# Mutating a minibinder against a Brevundimonas AprI/Inh family inhibitor

The target is an AprI/Inh family metalloprotease inhibitor from Brevundimonas.

Target sequence: MRLERTPRLAEPAEVAGHWRIETKGDGCGVSLTAESVVFPGPDAAGWRLTGDDACLATLHLRGVEAWRPSSDGIALLRADGSLVVFLSRKGQGFEGPGPDGERLRLVRA

Starting binder sequence: MVLSEEVREQFKNMVKYAVYLIKNYPSIDPEKEKKLLRKNILDFAENSGVELPPEIIDQYIRAYEKRVREVLRERRRRRRR

Structure prediction before any mutation:
């Protein structure tokens, strides 16, 4: 039995691919891979994200190396599984507040 | 002490995400996830250069606790005898 209605869950294979994280026209290419990541913490699965570390740091996303889809969006994670930012599903991509107060958008490349 | 709307949106989403994990992954310990949620909120505030009073953090943690109690109560109700 479900406690509340959930939308269709995003499967890693359906989200994997080449994406771009953008803010105010600047952006960084990232690859959301379907390669599993083992975290030291909880039993929730995570997947590897690759991108240019220097570029990601300019977006205040230093240390993002993994991702996890959910029904409402996508979590961008550090290697230890801690959350850097959550982006809500928006159309064919995701968006949400970034650390510098500007919105981040994750769009297909 | 006033947080921007963007920061509040992110913290609300972090709470919802943590509750989602408890709801969909029964093996996750709610107390361990609560500690991680607090850490994630603190890390975001640090990364943003935002000073975050303990009282404000506690509000988000209490929201998590309330929602988790509902998840666990519904889980118990399903197992009626």
């Amino acid at each position: 039995m479900r406690l509340e209605r959930t939308p269709r869950l995003a499967e890693p294979a359906e989200v994997a691919g080449h994406w771009r994280i953008e803010t105010k026209g600047d952006g960084c290419g990232v690859s959301l891979t379907a390669e599993s990541v083992v975290f030291p913490g909880p039993d929730a699965a995570g997947w590897r994200l690759t991108g240019d570390d220097a570029c990601l740091a300019t977006l205040h996303l230093r240390g993002v190396e993994a991702w996890r889809p959910s029904s409402d969006g996508i979590a961008l994670l550090r290697a230890d599984g801690s959350l850097v930012v959550f982006l809500s599903r928006k159309g064919q991509g995701f968006e949400g507040p970034g650390p510098d107060g500007e919105r981040l958008r994750l769009v297909r490349a | 002490m006033v947080l921007s709307e963007e920061v509040r949106e992110q913290f609300k989403n972090m709470v919802k995400y943590a509750v989602y994990l408890i709801k969909n992954y029964p093996s996750i310990d709610p107390e361990k996830e609560k500690k991680l949620l607090r850490k994630n909120i603190l890390d975001f505030a640090e990364n943003s250069g935002v000073e975050l009073p303990p009282e404000i953090i506690d509000q988000y943690i209490r929201a998590y606790e309330k929602r988790v109690r509902e998840v666990l109560r519904e889980r118990r109700r399903r197992r009626r005898r």

All structures and binding effects described here are computed predictions, not measurements.

## Ile28→Arg/Lys39→Glu/Arg78→Phe

In the binder, loop residue Ile28 grazes target Asp43 and Ala44, Lys39 on helix 2 sits near the like-charged target Arg78, and the binder's own Arg78 on helix 3 makes no lasting contact. Is this variant predicted to be the better binder?

No, it is predicted to be far worse, so the starting binder remains the best design so far. Arg28 lands near target Arg68, where repulsion may contribute. Glu39 and Phe78 find no partner, and binder Asn40 loses its backbone hydrogen bond.

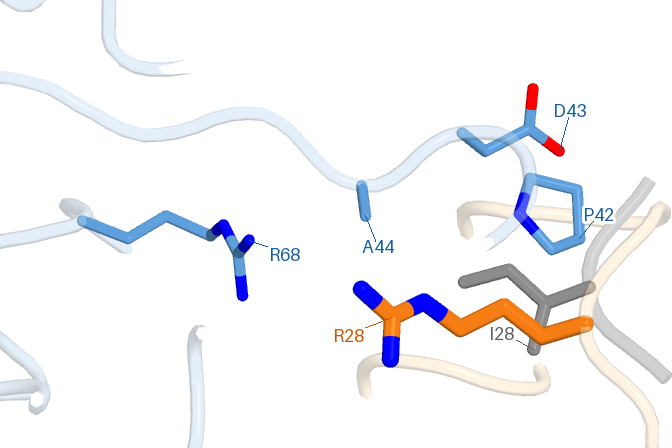
Ile28→Arg near target Asp43, Ala44 and Arg68, with the old side chain gray, the new one orange and target residues blue. In every panel, a dashed line is a polar contact in that particular model; the text follows the consensus of the predictions, so the two can differ.

## Phe44→Leu

Phe44 on helix 2 packs against target Gly98 and Pro99. How would you characterise the outcome of this mutation?

Predicted binding is severely impaired, and no reliable complex emerges. Leucine probably cannot cover this glycine–proline patch as a flat ring does.

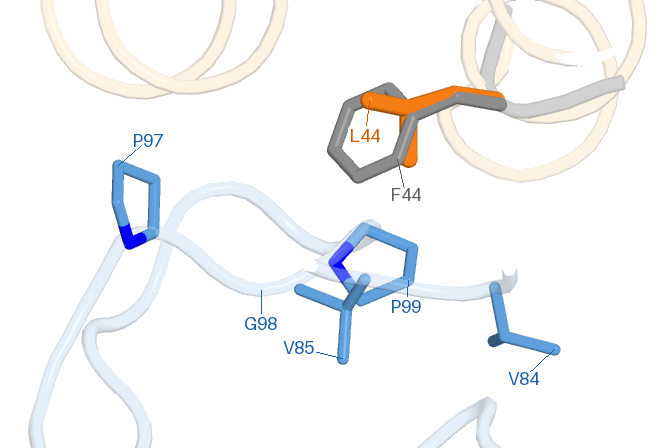
Phe44→Leu overlaid on the earlier design's pose, near target Gly98 and Pro99.

## Tyr25→Leu/Lys39→Glu/Val71→Ile

Loop residue Tyr25 rests on target Ala44, Lys39 lies near target Arg78, and Val71 on helix 3 has no steady contact. Do these mutations cost us anything?

Yes, much of the predicted binding is lost. The binder's placement becomes uncertain, so contacts cannot identify the cause.

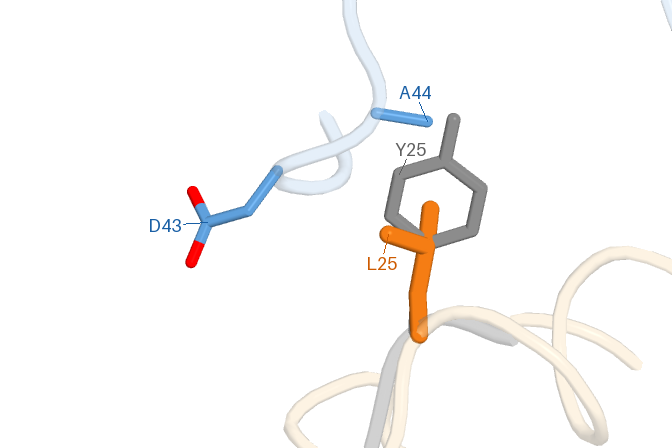
Tyr25→Leu overlaid on the earlier design's pose, beside target Asp43 and Ala44.

## Tyr20→Leu/Leu21→Phe/Phe44→Tyr

On helix 1, Tyr20 packs against target Leu9 and Ser70, while Leu21 brushes target Ala44 and Arg68. Phe44 covers target Gly98 and Pro99. Could you assess whether this trial makes a better or a worse binder?

A much worse one, by prediction. Phe21 packs more fully and Tyr44 adds a hydrogen bond to the backbone of target Gly98, but Leu20 hardly reaches the target and binder Asn47 leaves target Pro99. The contacts do not single out a cause.

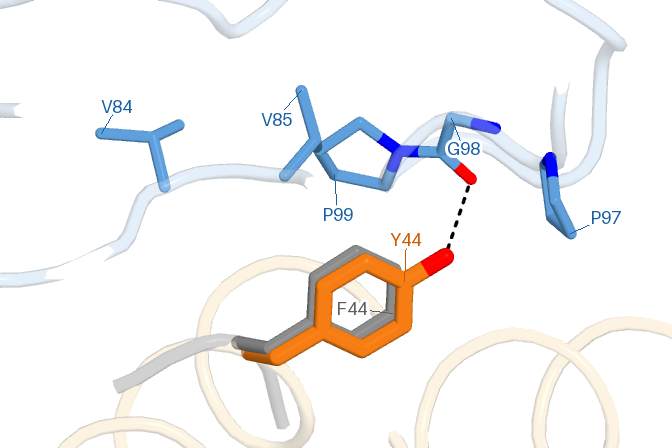
Phe44→Tyr beside target Val85, Gly98 and Pro99.

## Gln10→Met/Met14→Trp/Asn40→Met

Gln10 on helix 1 packs against target Val85, Phe86 and Pro97, hydrogen-bonding to the backbone of the last two. Met14 and Asn40 touch target Leu83, with Asn40 also bonding to its backbone. Is this variant predicted to bind better?

No, far worse, and it has no dependable pose. Methionine side chains cannot replace those hydrogen bonds, and tryptophan may crowd the interface.

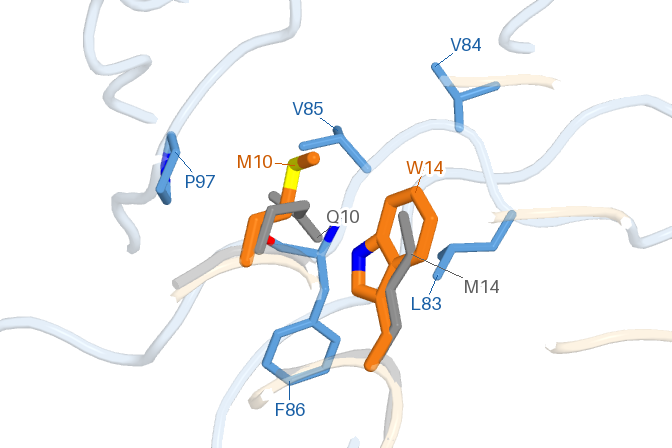
Gln10→Met/Met14→Trp overlaid on the earlier design's pose, near target Leu83, Phe86 and Pro97.

## Glu6→Trp/Asn40→Ser/Asn47→Leu

Glu6 on helix 1 touches target Pro97 and forms a salt bridge with target Arg103. On helix 2, Asn40 bonds to the backbone of target Leu83 and Asn47 touches target Pro99. How would you characterise the outcome?

Predicted binding improves, and this becomes the best design so far. Trp6 gives up the salt bridge but spreads over target Pro97, Pro99, Asp100 and Gly101. Ser40 keeps the backbone bond, Leu47 packs against target Pro99, and binder Lys39 now engages target Asp80 and Ser82. Nonpolar cover for the proline-rich stretch plausibly helps, though no mutation can be credited alone.

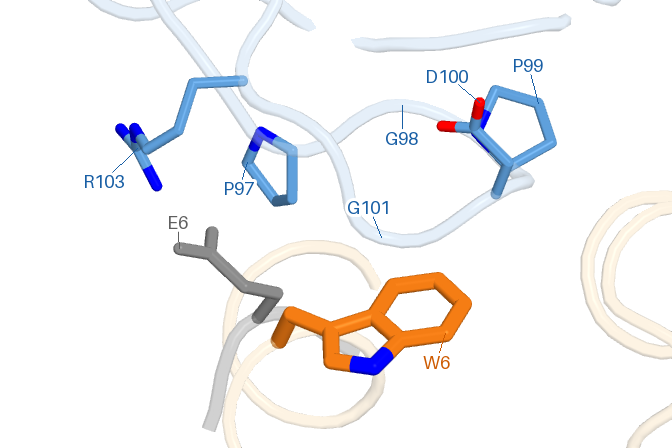
Glu6→Trp beside target Pro97 through Gly101 and Arg103.

## Gln10→Leu/Phe44→Val/Ser48→Ile

Gln10 bonds to the backbone of target Phe86 and Pro97, Phe44 covers target Val85, Gly98 and Pro99, and Ser48 on helix 2 bonds to the backbone of that Pro99. Do these mutations cost any binding?

Yes, the predicted loss is large, with no trustworthy complex. Removing two hydrogen-bonding side chains and a ring together may be too much.

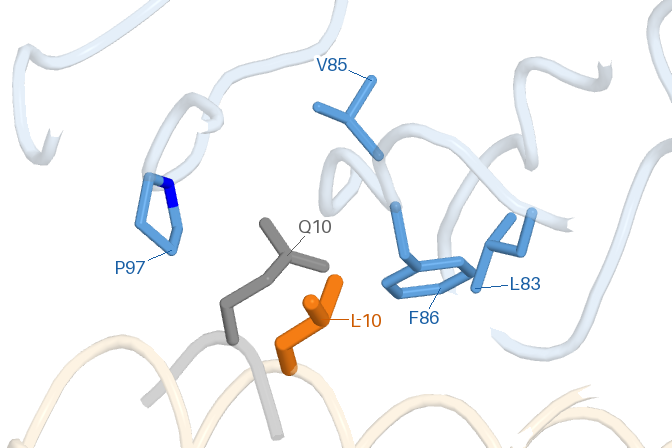
Gln10→Leu near target Val85, Phe86 and Pro97.

## Asn13→Phe/Met14→Trp/Lys39→Asn

On helix 1, Asn13 touches target Phe86 and Met14 touches target Leu83. Lys39 pairs with target Asp80 and bonds to target Ser82. Would you expect a better or a worse binder?

A far worse one is predicted, and its position is unresolved. Crowding by two large rings or the missing lysine charge could be responsible.

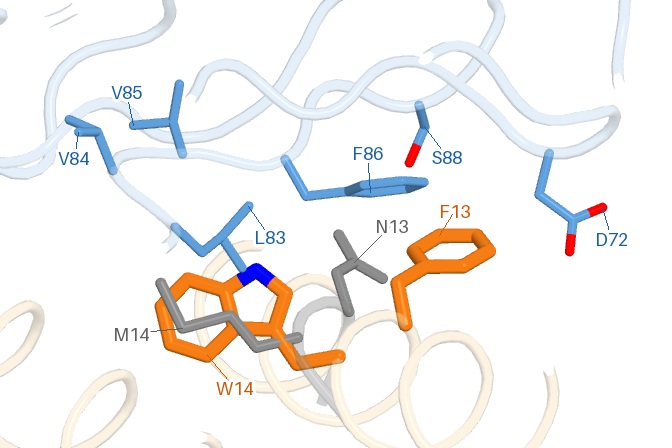
Asn13→Phe/Met14→Trp near target Leu83, Phe86 and Ser88.

## Asn24→Arg

Asn24 on helix 1 has no lasting contact with the target. Is the arginine variant predicted to be the better binder?

No, it is predicted to be much worse and does not settle into a reliable pose. The contacts offer no explanation.

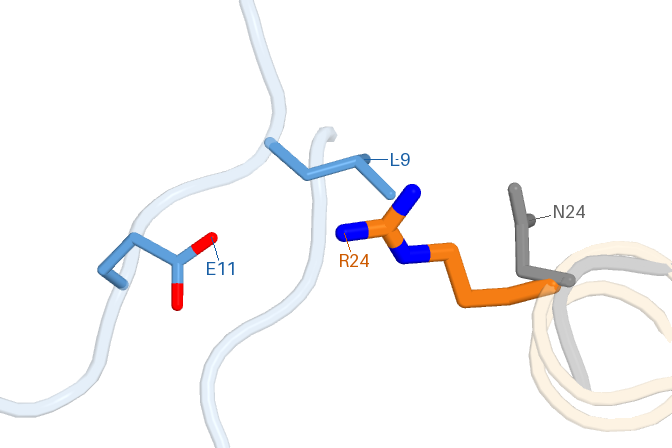
Asn24→Arg overlaid on the earlier design's pose, near target Leu9 and Glu11.

## Trp6→Asn/Gln10→Ser/Leu47→Gly

Trp6 covers target Pro97 and Pro99 through Gly101, Gln10 bonds to the backbone of target Phe86 and Pro97, and Leu47 rests on target Pro99. How would you characterise this trial?

Predicted binding is badly impaired. Asn6 bonds to the backbone of target Gly101 but covers less, Ser10 only skims target Pro97, and Gly47 loses contact. The smaller side chains probably leave the interface underfilled.

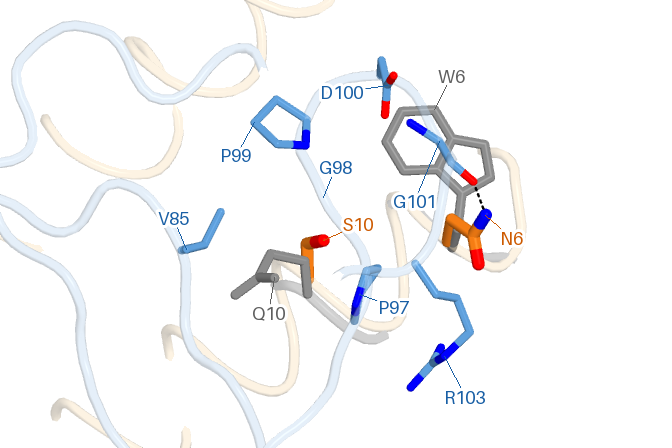
Trp6→Asn/Gln10→Ser near target Val85, Pro97 and Gly101.

## Lys16→Asn/Lys32→Glu/Phe44→Leu

Lys16 on helix 1 grazes target Asp72, Lys32 on helix 2 touches target Pro42, and Phe44 spans target Val85, Gly98 and Pro99. Is there a cost to binding?

Yes, a large predicted one. Asn16 and Glu32 make no steady contact, and Leu44 retains only target Pro99. That fits leucine's earlier result alone, although the lysine mutations may also matter.

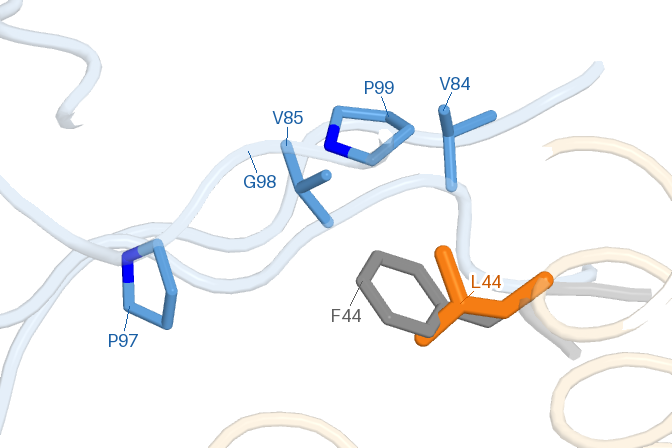
Phe44→Leu beside target Val85, Gly98 and Pro99.

## Asn13→Leu

Asn13 lies against target Phe86. Could you judge whether leucine makes a better or a worse binder?

A far worse binder is predicted, with no convincing pose. Leucine is similar in size, so asparagine's polar, flat amide may be what suits this spot.

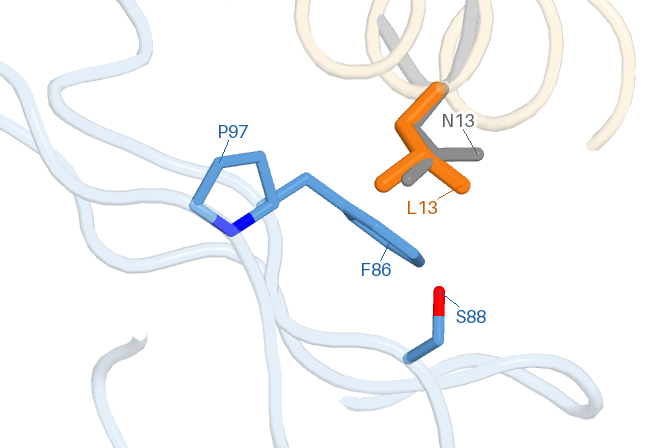
Asn13→Leu overlaid on the earlier design's pose, near target Phe86 and Ser88.

## Asn13→Thr

This trial replaces the same neighbour of target Phe86 with a small polar residue. Is the variant predicted to bind better?

No, the prediction is much worse. Thr13 still touches target Phe86, but binder Gln10 shifts its packing from there to target Pro97, and binder Trp6 leaves target Pro99. Polarity alone seems insufficient, and asparagine's shape may help seat the helix.

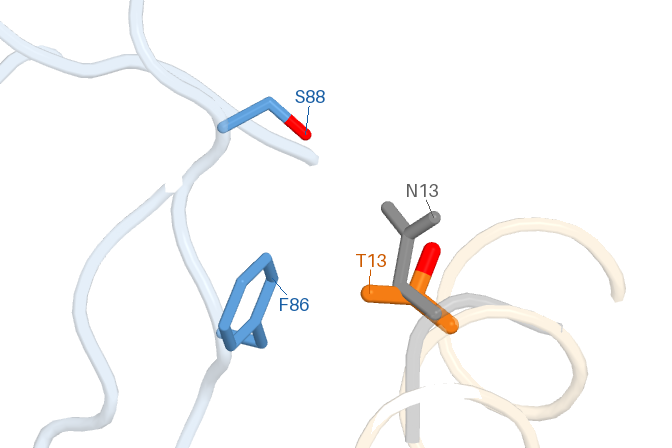
Asn13→Thr beside target Phe86 and Ser88.

## Gln10→Leu/Tyr17→Lys/Leu47→Ile

Gln10 bonds to the backbone of target Phe86 and Pro97, and Leu47 touches target Pro99. Tyr17 on helix 1 hydrogen-bonds to target Arg68 and packs against it and target Ala75, Leu83 and Phe86. How would you characterise the outcome?

Predicted binding is heavily impaired, and no credible complex forms. Lysine likely suits a nonpolar patch beside an arginine poorly, but Gln10's bonds are also removed.

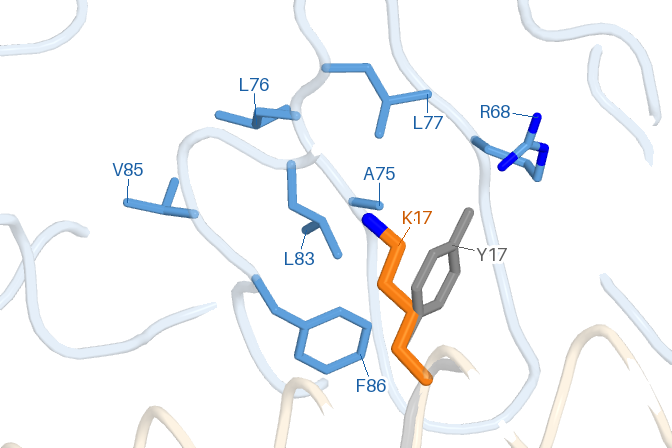
Tyr17→Lys overlaid on the earlier design's pose, among target Arg68, Ala75, Leu83 and Phe86.

## Asp43→Asn

Asp43 on helix 2 packs against target Arg78 and forms a salt bridge with it. Does this mutation cost us anything?

No, it gains predicted binding and becomes the best design so far. Asn43 hydrogen-bonds to target Arg78, Ser82 and the backbone of Leu83. An amide can both donate and accept hydrogen bonds, which here seems worth more than the salt bridge.

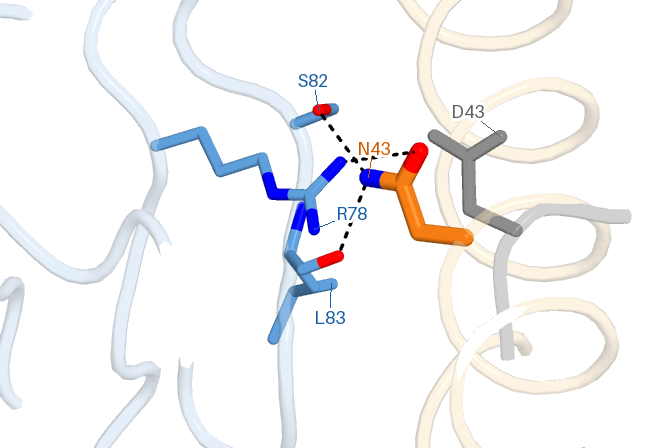
Asp43→Asn beside target Arg78, Ser82 and Leu83.

## Tyr20→Ser/Lys32→Arg/Leu47→Asp

Tyr20 packs against target Leu9, Ser70 and Ser71, Lys32 skims target Gly41 through Asp43, and Leu47 touches target Pro99. Is the result a better or a worse binder?

Neither. Predicted binding stays comparable, and the mutations are not kept. Arg32 bonds to the backbone of target Pro40, and Asp47 pairs with target Arg78 while still touching Pro99. These gains may offset the loss of packing at position 20 and of binder Asn43's hydrogen bonds.

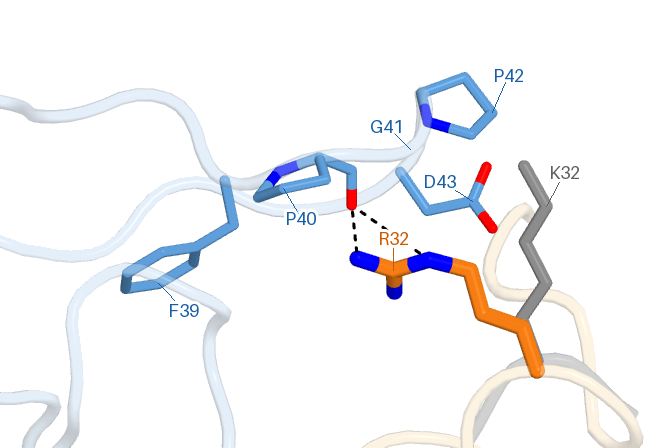
Lys32→Arg near target Pro40, Gly41 and Pro42.

## Asn24→Arg with binder Asn43 present

In the best design so far, Asn24 touches target Leu9. Is the arginine variant predicted to be the better binder here?

No, it is predicted to be comparable and is not adopted. Arg24 keeps the same contact. Since this mutation fared far worse before, its effect may depend on the surrounding design, or on variability in the predictions.

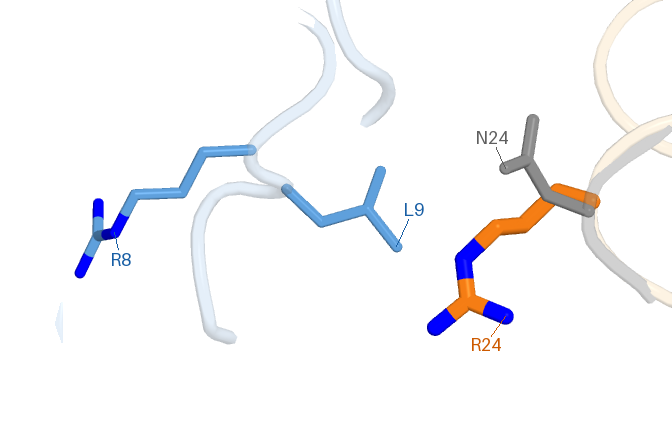
Asn24→Arg beside target Arg8 and Leu9.

## Leu36→Met

Leu36 on helix 2 rests against target Ser82. How would you characterise this mutation's effect?

Predicted binding is essentially unchanged, so leucine stays. Met36 also reaches target Pro42 and Gly81, but the extra contact apparently adds little.

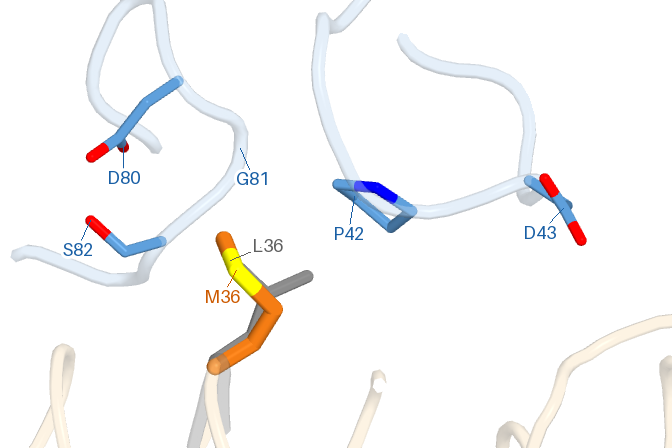
Leu36→Met near target Pro42, Gly81 and Ser82.

## Gln10→Trp

Gln10 packs against target Val85 and Phe86 and bonds to the backbone of target Phe86 and Pro97. Does tryptophan cost us anything?

Yes, predicted binding falls sharply, and the pose becomes uncertain. The bulky ring probably cannot reproduce the amide's backbone bonds, consistent with the poor results of the variants carrying methionine, leucine or serine here.

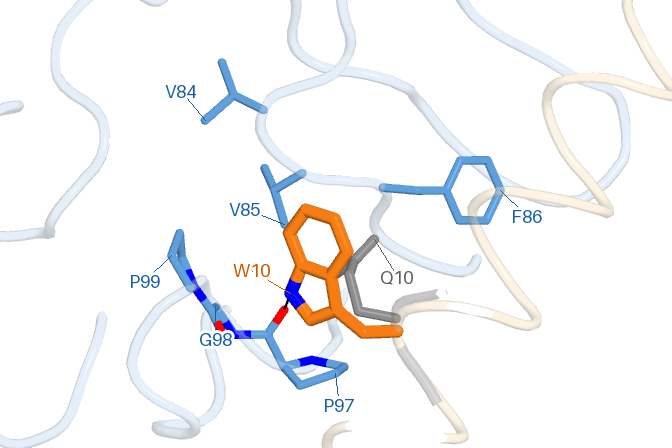
Gln10→Trp near target Val85, Phe86 and Pro97.

## The resulting design and the target's preferences

The best design overall carries Glu6→Trp/Asn40→Ser/Asp43→Asn/Asn47→Leu. It is predicted to bind far better than the starting binder, with a confidently modelled interface.

Final binder sequence: MVLSEWVREQFKNMVKYAVYLIKNYPSIDPEKEKKLLRKSILNFAELSGVELPPEIIDQYIRAYEKRVREVLRERRRRRRR

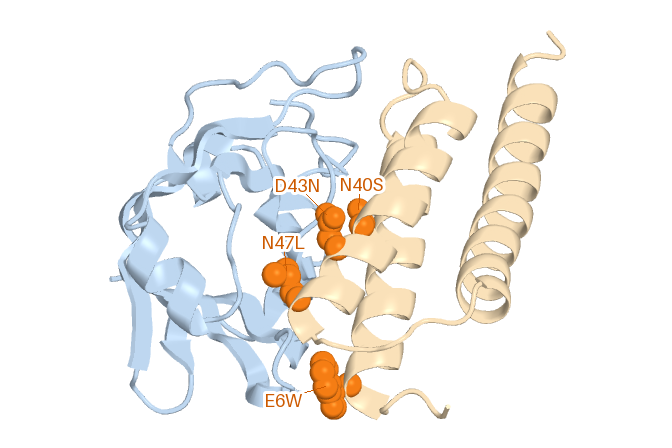
The whole final complex, with the target pale blue, the binder pale orange and side chains that differ from the start shown as orange spheres.

The predictions favor polar side chains that reach the target's backbone: Gln10 for target Phe86 and Pro97, and Asn43 for target Leu83 and nearby Arg78 and Ser82. Binder Ser40 and Ser48 make similar backbone bonds, though neither is tested alone. Asparagine is also preferred at binder position 13, beside target Phe86.

Around target Pro97 through Gly101, the predictions favor broad nonpolar cover. Phe44 has the clearest support, while Trp6 and Leu47 gain only as part of a group. Binder Tyr17 appears well matched to the patch beside target Arg68, and Lys39 to target Asp80. Binder positions 20, 24, 32, 36 and 47 can vary in at least some settings.

The predictions argue against replacing Gln10 or Asn13, shrinking Phe44 to an aliphatic residue, and assuming that an added contact or salt bridge must strengthen binding.